# A nanobody against PqqD, edit by edit

The target is coenzyme PQQ synthesis protein D (PqqD) from Rhodospirillales: MCAEEKIELISQLQIHPMYVFRWEEQEQAYLLLYPEGIVKLNNSAGHILKYCDGVRCVSEVIHELEREFDQQGLDKDVVKFMEVAHAKGWIRFKT

The starting binder is a nanobody: EVQLVESGGGVVQPGGSLRLSCVASRILSSDSTMAWYRQTPGNQRDWLATILGDIAELYADSVKGRFTVSRDNAKNTVYLQMNSLRPEDTALYYCRDEDEGYWGQGTLVTVSS

In silico complex, binder last:
């Protein structure tokens, strides 16, 4: 039986070390750089990853985004994105 | 069964641009993963770009900065905008449904002076 890792509001996630995360002026987008290529992120994805520092838990990431964009109710969207990002190997749980 | 039909290939001079289209025979999920590959004779297909729903676009180093993948969900279509084309970009270009593993038949791009 495979153990299922679930992203919860108390989870701490960080960008996987194989990626370099940065803003690229020419692309007007956040990028994840890795040896074989690049990931060009949409604006929402880039801002979520900006707060994935291995220190903030998911709830704190959500709070930062809600403050930054002056919006409420972002929890489901942020968690859904983080599940995709984790499945793609872009982020990992803090050990 | 999904059918994928590529179009937009042709002959273009070095430095030129082409836009390829990939139309699916049935509605693709808005969060689907679609990709572009290319193949030269005697070689395996090389991955070029992937569009992951509306979240991200992934590019191989060989095409970064020159190719852009995009999608129009209303038209059930994925695009590959190819700029600054070089003779080594000459190939048969395929789109692929990465979720289901279906391939299109390909569209030929020839870059020559």
């Amino acid at each position: 039986m495979c153990a299922e890792e679930k992203i919860e509001l108390i989870s701490q996630l960080q960008i996987h070390p194989m990626y370099v995360f940065r803003w690229e002026e020419q692309e007007q987008a956040y990028l994840l750089l890795y040896p074989e290529g690049i990931v060009k992120l949409n604006n929402s994805a880039g801002h979520i990853l900006k707060y994935c520092d291995g220190v903030r838990c998911v709830s704190e990431v959500i709070h930062e985004l809600e403050r930054e964009f002056d919006q409420q109710g972002l929890d489901k969207d942020v968690v859904k994105f983080m599940e995709v990002a984790h499945a793609k190997g872009w982020i990992r749980f803090k050990t | 069964e999904v059918q994928l039909v590529e179009s937009g290939g042709g002959v273009v001079q070095p430095g030129g641009s082409l836009r390829l289209s990939c139309v699916a025979s049935r509605i693709l999920s808005s969060d689907s993963t679609m990709a572009w590959y290319r193949q030269t004779p005697g070689n395996q297909r090389d991955w070029l770009a992937t569009i992951l729903g509306d979240i991200a676009e992934l590019y191989a180093d060989s095409v970064k900065g020159r190719f852009t993948v995009s999608r129009d969900n209303a038209k059930n279509t994925v695009y590959l905008q190819m700029n600054s084309l070089r003779p080594e970009d000459t190939a048969l270009y395929y789109c692929r449904d990465e979720d289901e593993g279906y391939w299109g038949q390909g569209t030929l791009v020839t870059v020559s002076s």

The site combines a target strand, I38 to L41, its flanking loop residues E36 and N42, and a largely hydrophobic patch formed by helical residues F81, V84 and K88 together with W90. The binder's CDR2 runs along the strand, pairing backbone to backbone, while framework residues D61 and K64 meet target E36 and I38. Numbering is sequential along each chain and follows no antibody scheme.

All structures and outcomes here are computed rather than measured, with the effect of each change inferred from a predicted complex. Each round edits the reference, meaning the best design so far, and is compared with it.

## CDR2 and the target's strand

Round 1 makes L52Y and Y59L. Binder L52 rests on target V84, K88 and W90, and binder Y59 pairs its backbone with target I38. Following these edits, the binder is predicted to bind much more weakly. The model cannot place it reliably, so there are no new contacts to read. Tyrosine may be too bulky at 52, or the ring may be missed at 59.

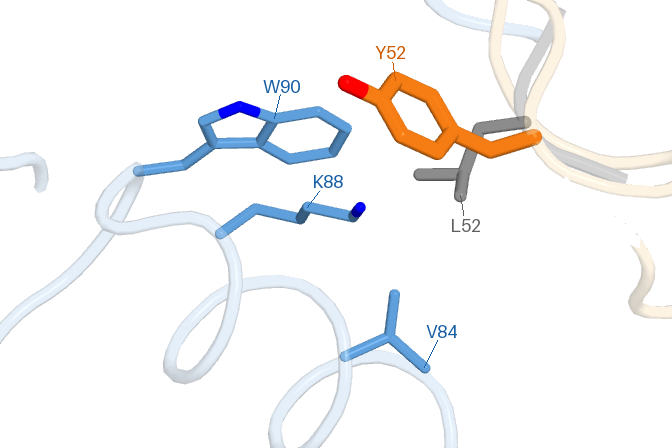
L52Y is overlaid on the reference pose near V84, K88 and W90, with the old side chain gray, the new one orange and target residues blue. Dashes in these pictures mark polar contacts in a single prediction; the text follows the consensus of the predictions, so the two can differ.

Round 2 tries A56Q and E57Y. The binder's small A56 touches target L41 and W90, while its E57 forms a backbone hydrogen bond with target K40. Predicted affinity stands far below that of the reference, with no dependable pose. Glutamine may not fit where a methyl group sat, though the tyrosine could also be responsible.

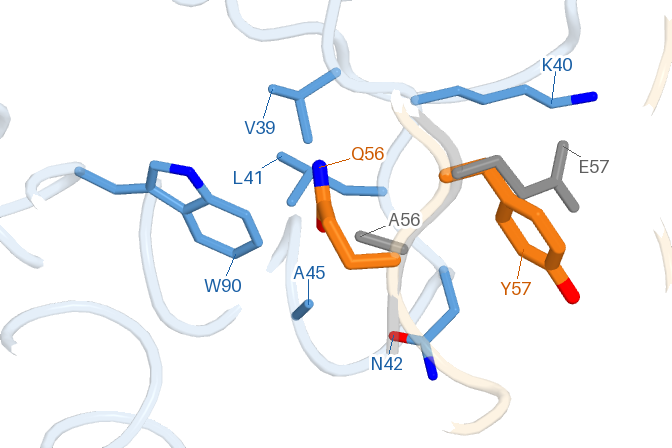
A56Q and E57Y are overlaid on the reference pose beside target K40, L41 and W90.

Round 3 alters the binder by D54G and L58I. D54 has a backbone hydrogen bond to target N42, and L58 lies against target V39. The modelled grip loosens greatly, and the binder's position becomes uncertain. Glycine adds flexibility that could unsettle the loop, while isoleucine changes only the side chain's branching.

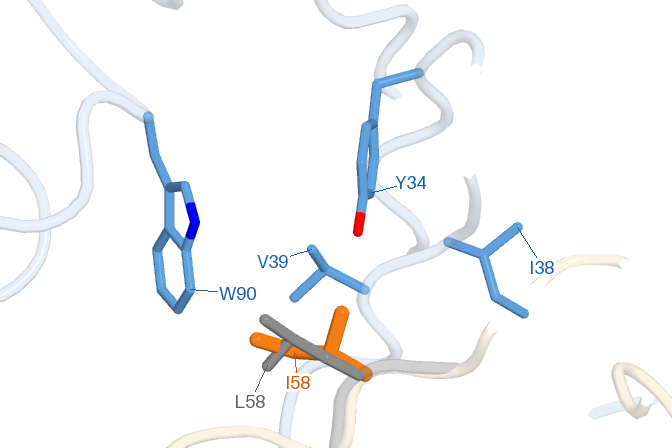
L58I is overlaid on the reference pose among target Y34, I38, V39 and W90.

Round 4 pairs I55H with A56Y. Binder I55 bonds to the backbone of target N42 and leans on F81, next to where A56 meets target L41 and W90. This variant shows a large loss in predicted affinity. No trustworthy complex emerges, perhaps because histidine is too polar for F81 or because tyrosine crowds the space at 56.

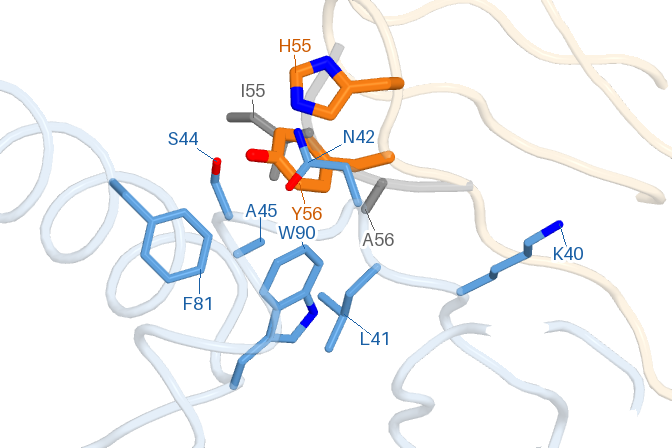
I55H and A56Y are overlaid on the reference pose near target L41, N42, F81 and W90.

Round 5 brings D54L and Y59F, at the binder residues that hydrogen-bond to target N42 and I38. If the binder takes on both, its engagement is expected to be severely impaired. The pose is unresolved. Phenylalanine removes only a hydroxyl, so losing aspartate, which often stabilizes turns, is the more tempting explanation, but neither edit is tested alone.

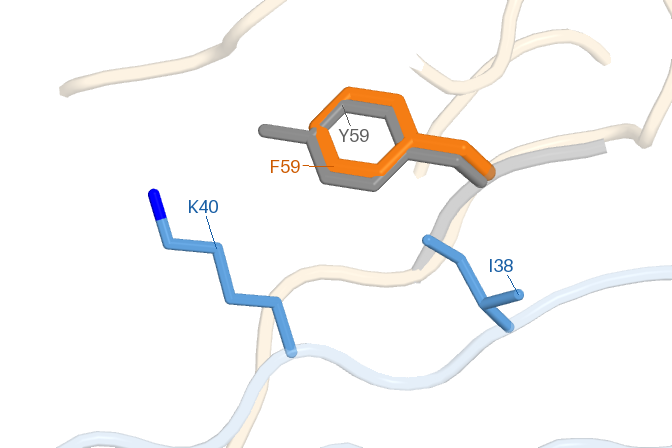
Y59F is overlaid on the reference pose beside target I38 and K40.

Round 6 combines I55L, at the contact with target N42 and F81, with A56Q, at the contact with target L41 and W90. According to the model, binding decreases sharply, and no clear arrangement is found. A56Q has now fared badly with two different partner edits, which strengthens the suspicion that this position has little room.

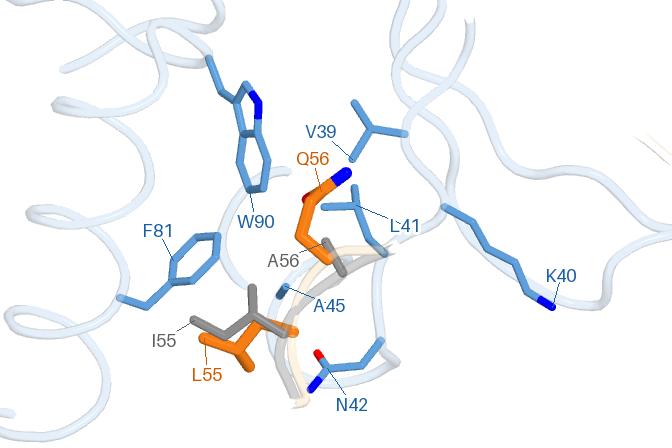
I55L and A56Q are overlaid on the reference pose near target L41, N42, F81 and W90.

Round 7 makes D54Y and L58N, replacing the binder's partners for target N42 and V39. Following these edits, predicted binding is much weaker. The model offers no convincing pose. Asparagine may cover V39 poorly, and the pair also shares the loss of D54 with rounds 3 and 5.

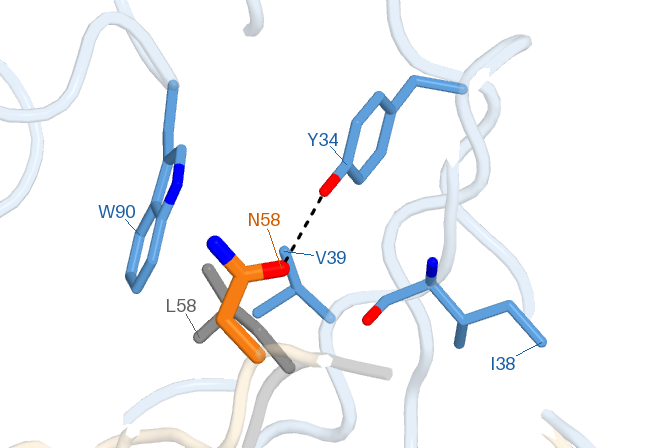
L58N is shown with target Y34, I38, V39 and W90.

## The backbone pairing from target I38 to N42

Round 8 tries I55G and E57P. Both original residues pair with the target's backbone, at N42 and K40, and I55 also touches target F81. Computed affinity falls far below the reference, and the placement is unreliable. Proline lacks the amide hydrogen used in strand pairing, and glycine has no side chain to offer F81, so either could do harm.

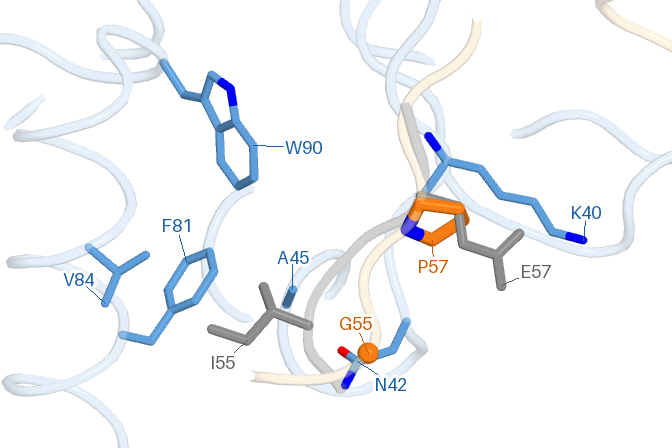
I55G and E57P are overlaid on the reference pose near target K40, N42 and F81.

Round 9 shortens two binder side chains with E57D and L58A, opposite target K40 and V39 respectively. The predicted grip is greatly loosened, leaving no settled pose. Aspartate generally suits strands poorly, and alanine would cover less of V39. A backbone bond can depend on the side chain even when that side chain touches nothing.

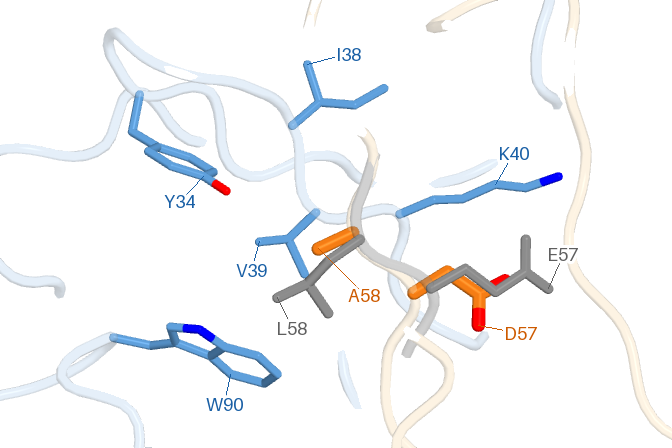
E57D and L58A are overlaid on the reference pose near target Y34, V39, K40 and W90.

Round 10 introduces A56D and Y59Q, where the binder meets target L41 and W90 and pairs with target I38. The variant gives a large computed loss in affinity and cannot be positioned with confidence. Burying a charge against leucine and tryptophan is probably costly, and removing the ring at 59 may add to that cost.

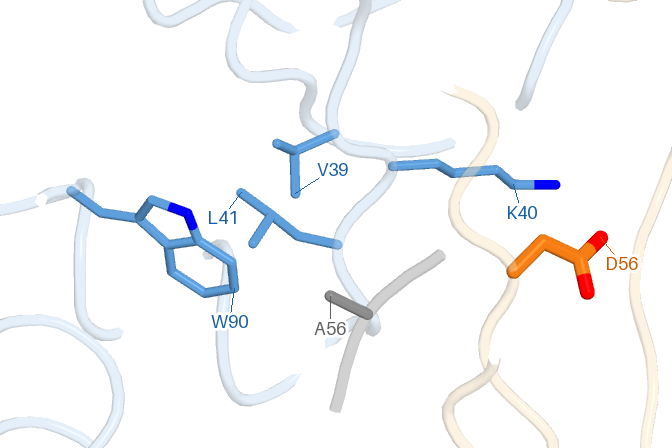
A56D is overlaid on the reference pose beside target V39, K40, L41 and W90.

Round 11 makes I55W and E57L. As before, binder I55 touches target F81 and bonds to N42, while binder E57 pairs with target K40. With these edits, engagement is predicted to be greatly enhanced, and the variant becomes the reference. Both backbone bonds persist, and W55 now reaches target A45 as well as F81. The broad indole plausibly fills the space between them, while leucine may favor the strand shape. The credit cannot be divided between the two.

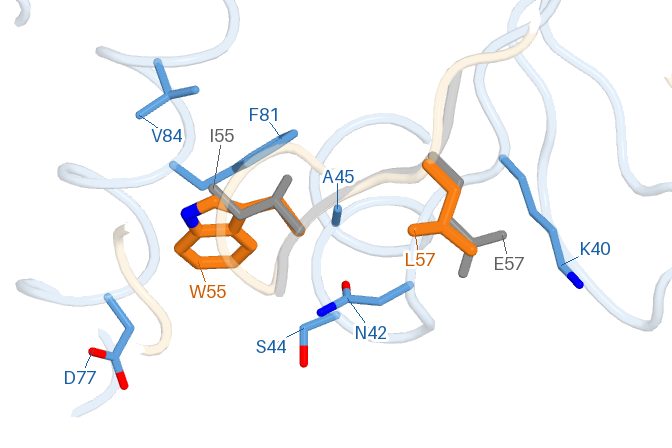
I55W and E57L are shown with target K40, N42, A45 and F81.

## CDR1 and the target's helical face

Round 12 tries D31T and L52N. In the new reference, D31 of the binder's CDR1 forms a salt bridge with target K80, and L52 still rests on target V84, K88 and W90. According to the model, binding drops steeply, with no credible pose. Threonine gives up the charge pairing and asparagine puts a polar group on a greasy patch, so both are plausible causes.

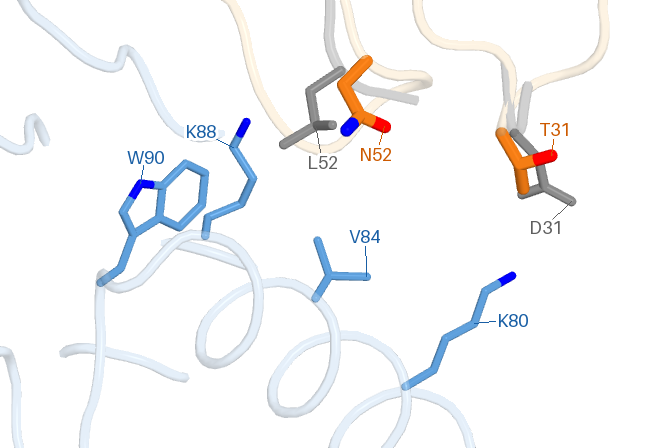
D31T and L52N are overlaid on the reference pose near target K80, V84, K88 and W90.

Round 13 makes D31E and L58I. Binder D31 pairs with target K80, and binder L58 now touches target W90 as well as V39. Following these edits, the binder is predicted to bind more strongly, and both are carried forward. The partners stay the same, so the contacts do not explain the gain, although glutamate's extra reach may help. Since L58I is accepted here, D54G looks the likelier culprit in round 3, allowing for the different background.

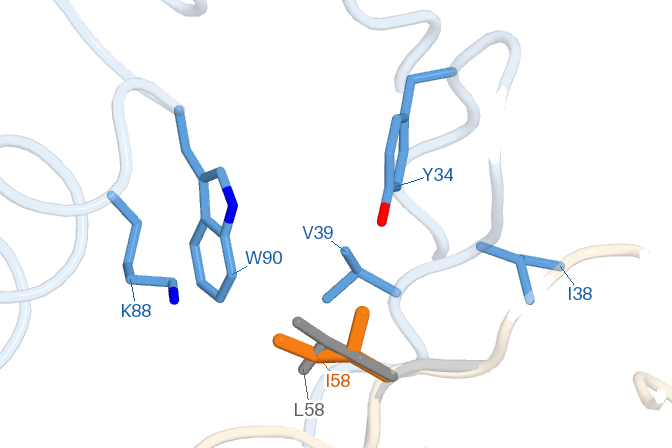
L58I is shown with target Y34, V39, K88 and W90.

Round 14 combines L52K with Y59H. L52 sits on target V84, K88 and W90, while Y59 now lies against target I38 in addition to bonding with its backbone. Expected affinity stands far below that of the reference, and the pose is uncertain. Lysine would bring a positive charge close to K88, and histidine offers I38 a smaller, more polar ring.

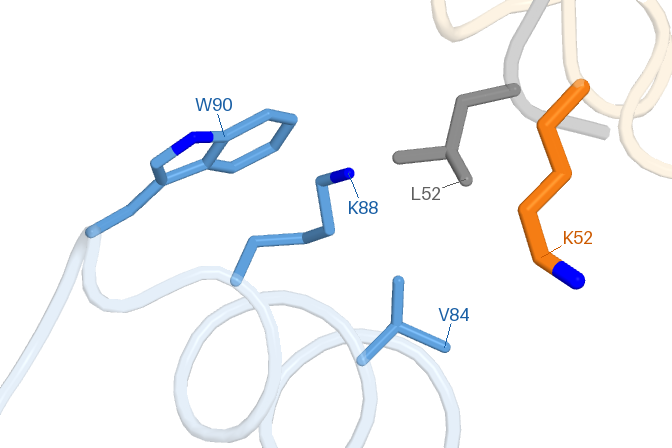
L52K is overlaid on the reference pose beside target V84, K88 and W90.

Round 15 alters the binder by L52Q and A56V. Both original residues touch target W90, and L52 also reaches V84 and K88. The modelled grip is much looser, with no reliable placement. Glutamine may be too polar for the patch, or even valine may be too large at 56.

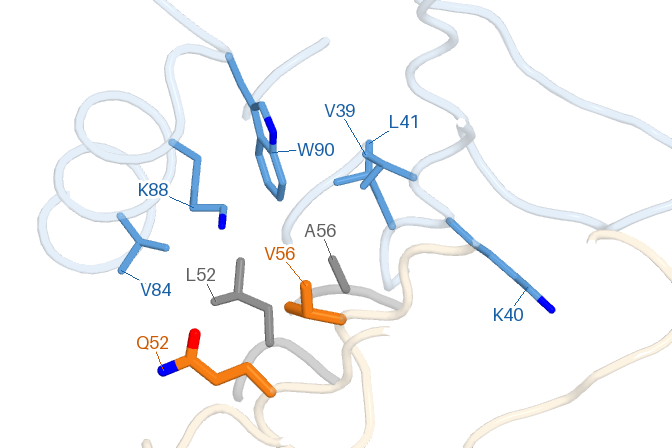
L52Q and A56V are overlaid on the reference pose near target L41, V84, K88 and W90.

Round 16 tries W55Y and Y59S. Binder W55 spans target A45 and F81, and binder Y59 covers target I38. This variant brings a large predicted loss in affinity, yet its contacts can be read. The backbone bonds to N42 and I38 survive, and binder A56 regains contact with target L41. However, Y55 trades A45 for V84, and S59 no longer packs against I38. Backbone pairing alone therefore seems insufficient without well-fitting side chains.

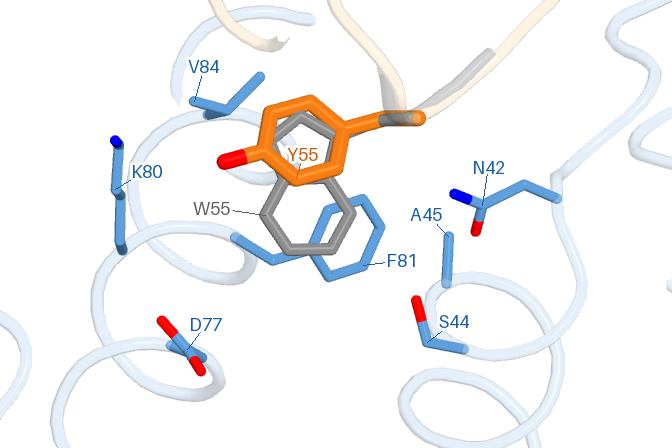
W55Y is shown with target N42, A45, F81 and V84.

## Around target K80, K88 and the strand

Round 17 makes E31L and Y59M, replacing the binder's salt bridge to target K80 and its ring against target I38. If the binder takes on these edits, its engagement is predicted to suffer badly. The model finds no secure pose. Leucine cannot pair with lysine's charge, and flexible methionine may be a poor substitute for a flat ring.

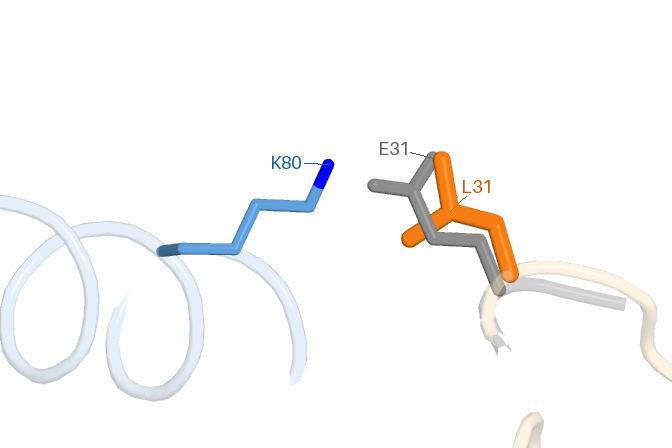
E31L is overlaid on the reference pose beside target K80.

Round 18 pairs L52I with I58E. L52 touches target V84, K88 and W90, and I58 touches target V39 and W90. According to the model, binding increases, and this variant becomes the reference. I52 keeps K88 and W90 but leaves V84, and binder A56 again meets target L41. E58 gives up W90, stays against V39, and adds a hydrogen bond to target Y34 and a salt bridge to target K88.

Glutamate seems to suit this boundary because its carbon stem can cover V39 while its charged tip reaches polar partners. The asparagine and alanine tried earlier are shorter and uncharged. Still, L52I may share the credit.

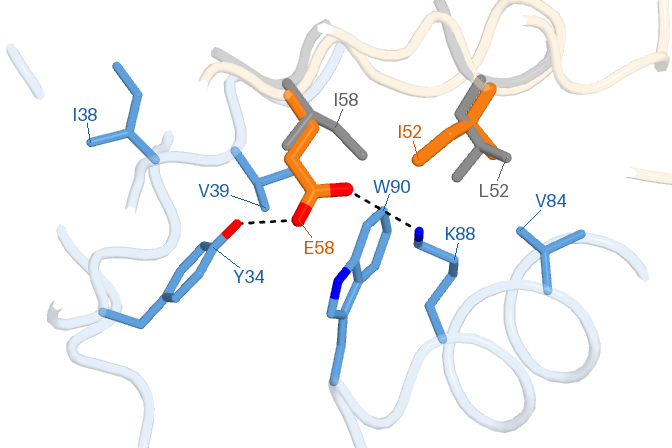
L52I and I58E are shown with target Y34, V39, K88 and W90.

Round 19 makes E31D and L57I. Binder E31 both lies against target K80 and forms a salt bridge with it, and binder L57 pairs with the backbone of target K40. Following these edits, predicted binding is weaker, so the reference stays. The salt bridge and backbone bond remain, but the shorter D31 loses the packing against K80. That fits the advantage of glutamate suggested by round 13, although isoleucine at 57 could also contribute.

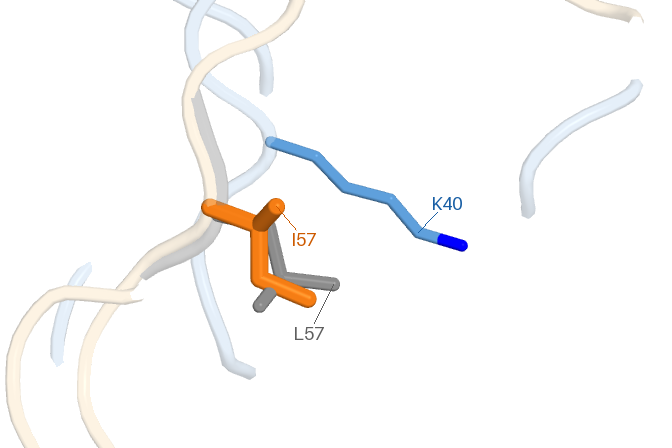
L57I is shown beside target K40.

## The whole interface

The best design comes from round 18 and carries D31E, L52I, I55W, E57L and L58E relative to the start: EVQLVESGGGVVQPGGSLRLSCVASRILSSESTMAWYRQTPGNQRDWLATIIGDWALEYADSVKGRFTVSRDNAKNTVYLQMNSLRPEDTALYYCRDEDEGYWGQGTLVTVSS

It is predicted to bind far better than the starting nanobody, with a confidently modelled interface in which W55 also touches target D77.

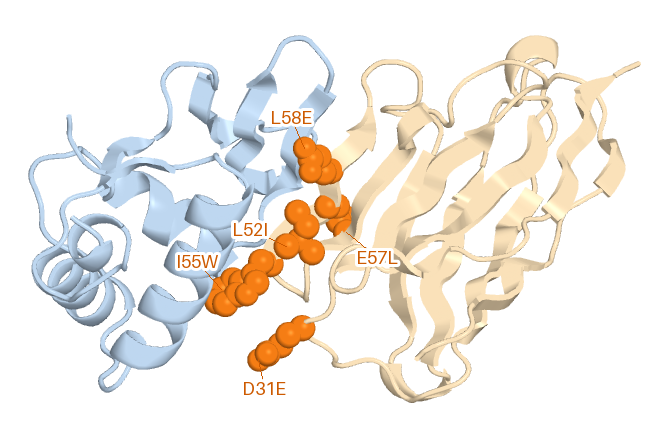
The final complex is shown with the target pale blue, the binder pale orange and side chains that differ from the start as orange spheres.

The predictions favor a binder that preserves the backbone pairing from its positions 55, 57, 59 and 61 to target N42, K40, I38 and E36. Along that frame, they favor tryptophan at 55 against target A45 and F81, a small alanine at 56 against L41 and W90, leucine at 57, and tyrosine at 59 over I38. Position 52 appears to need a medium-sized aliphatic side chain near target W90, and aspartate is best kept at 54. Glutamates at 31 and 58 complement target K80 and K88, with the one at 58 also reaching Y34.

The predictions disfavor polar or aromatic residues at 52, anything larger than alanine at 56, glycine or proline within the paired stretch, loss of the acid at 31, and replacement of D54 or Y59. Because every round changes two residues together, these preferences are inferences from pairs, and none is established for a single edit.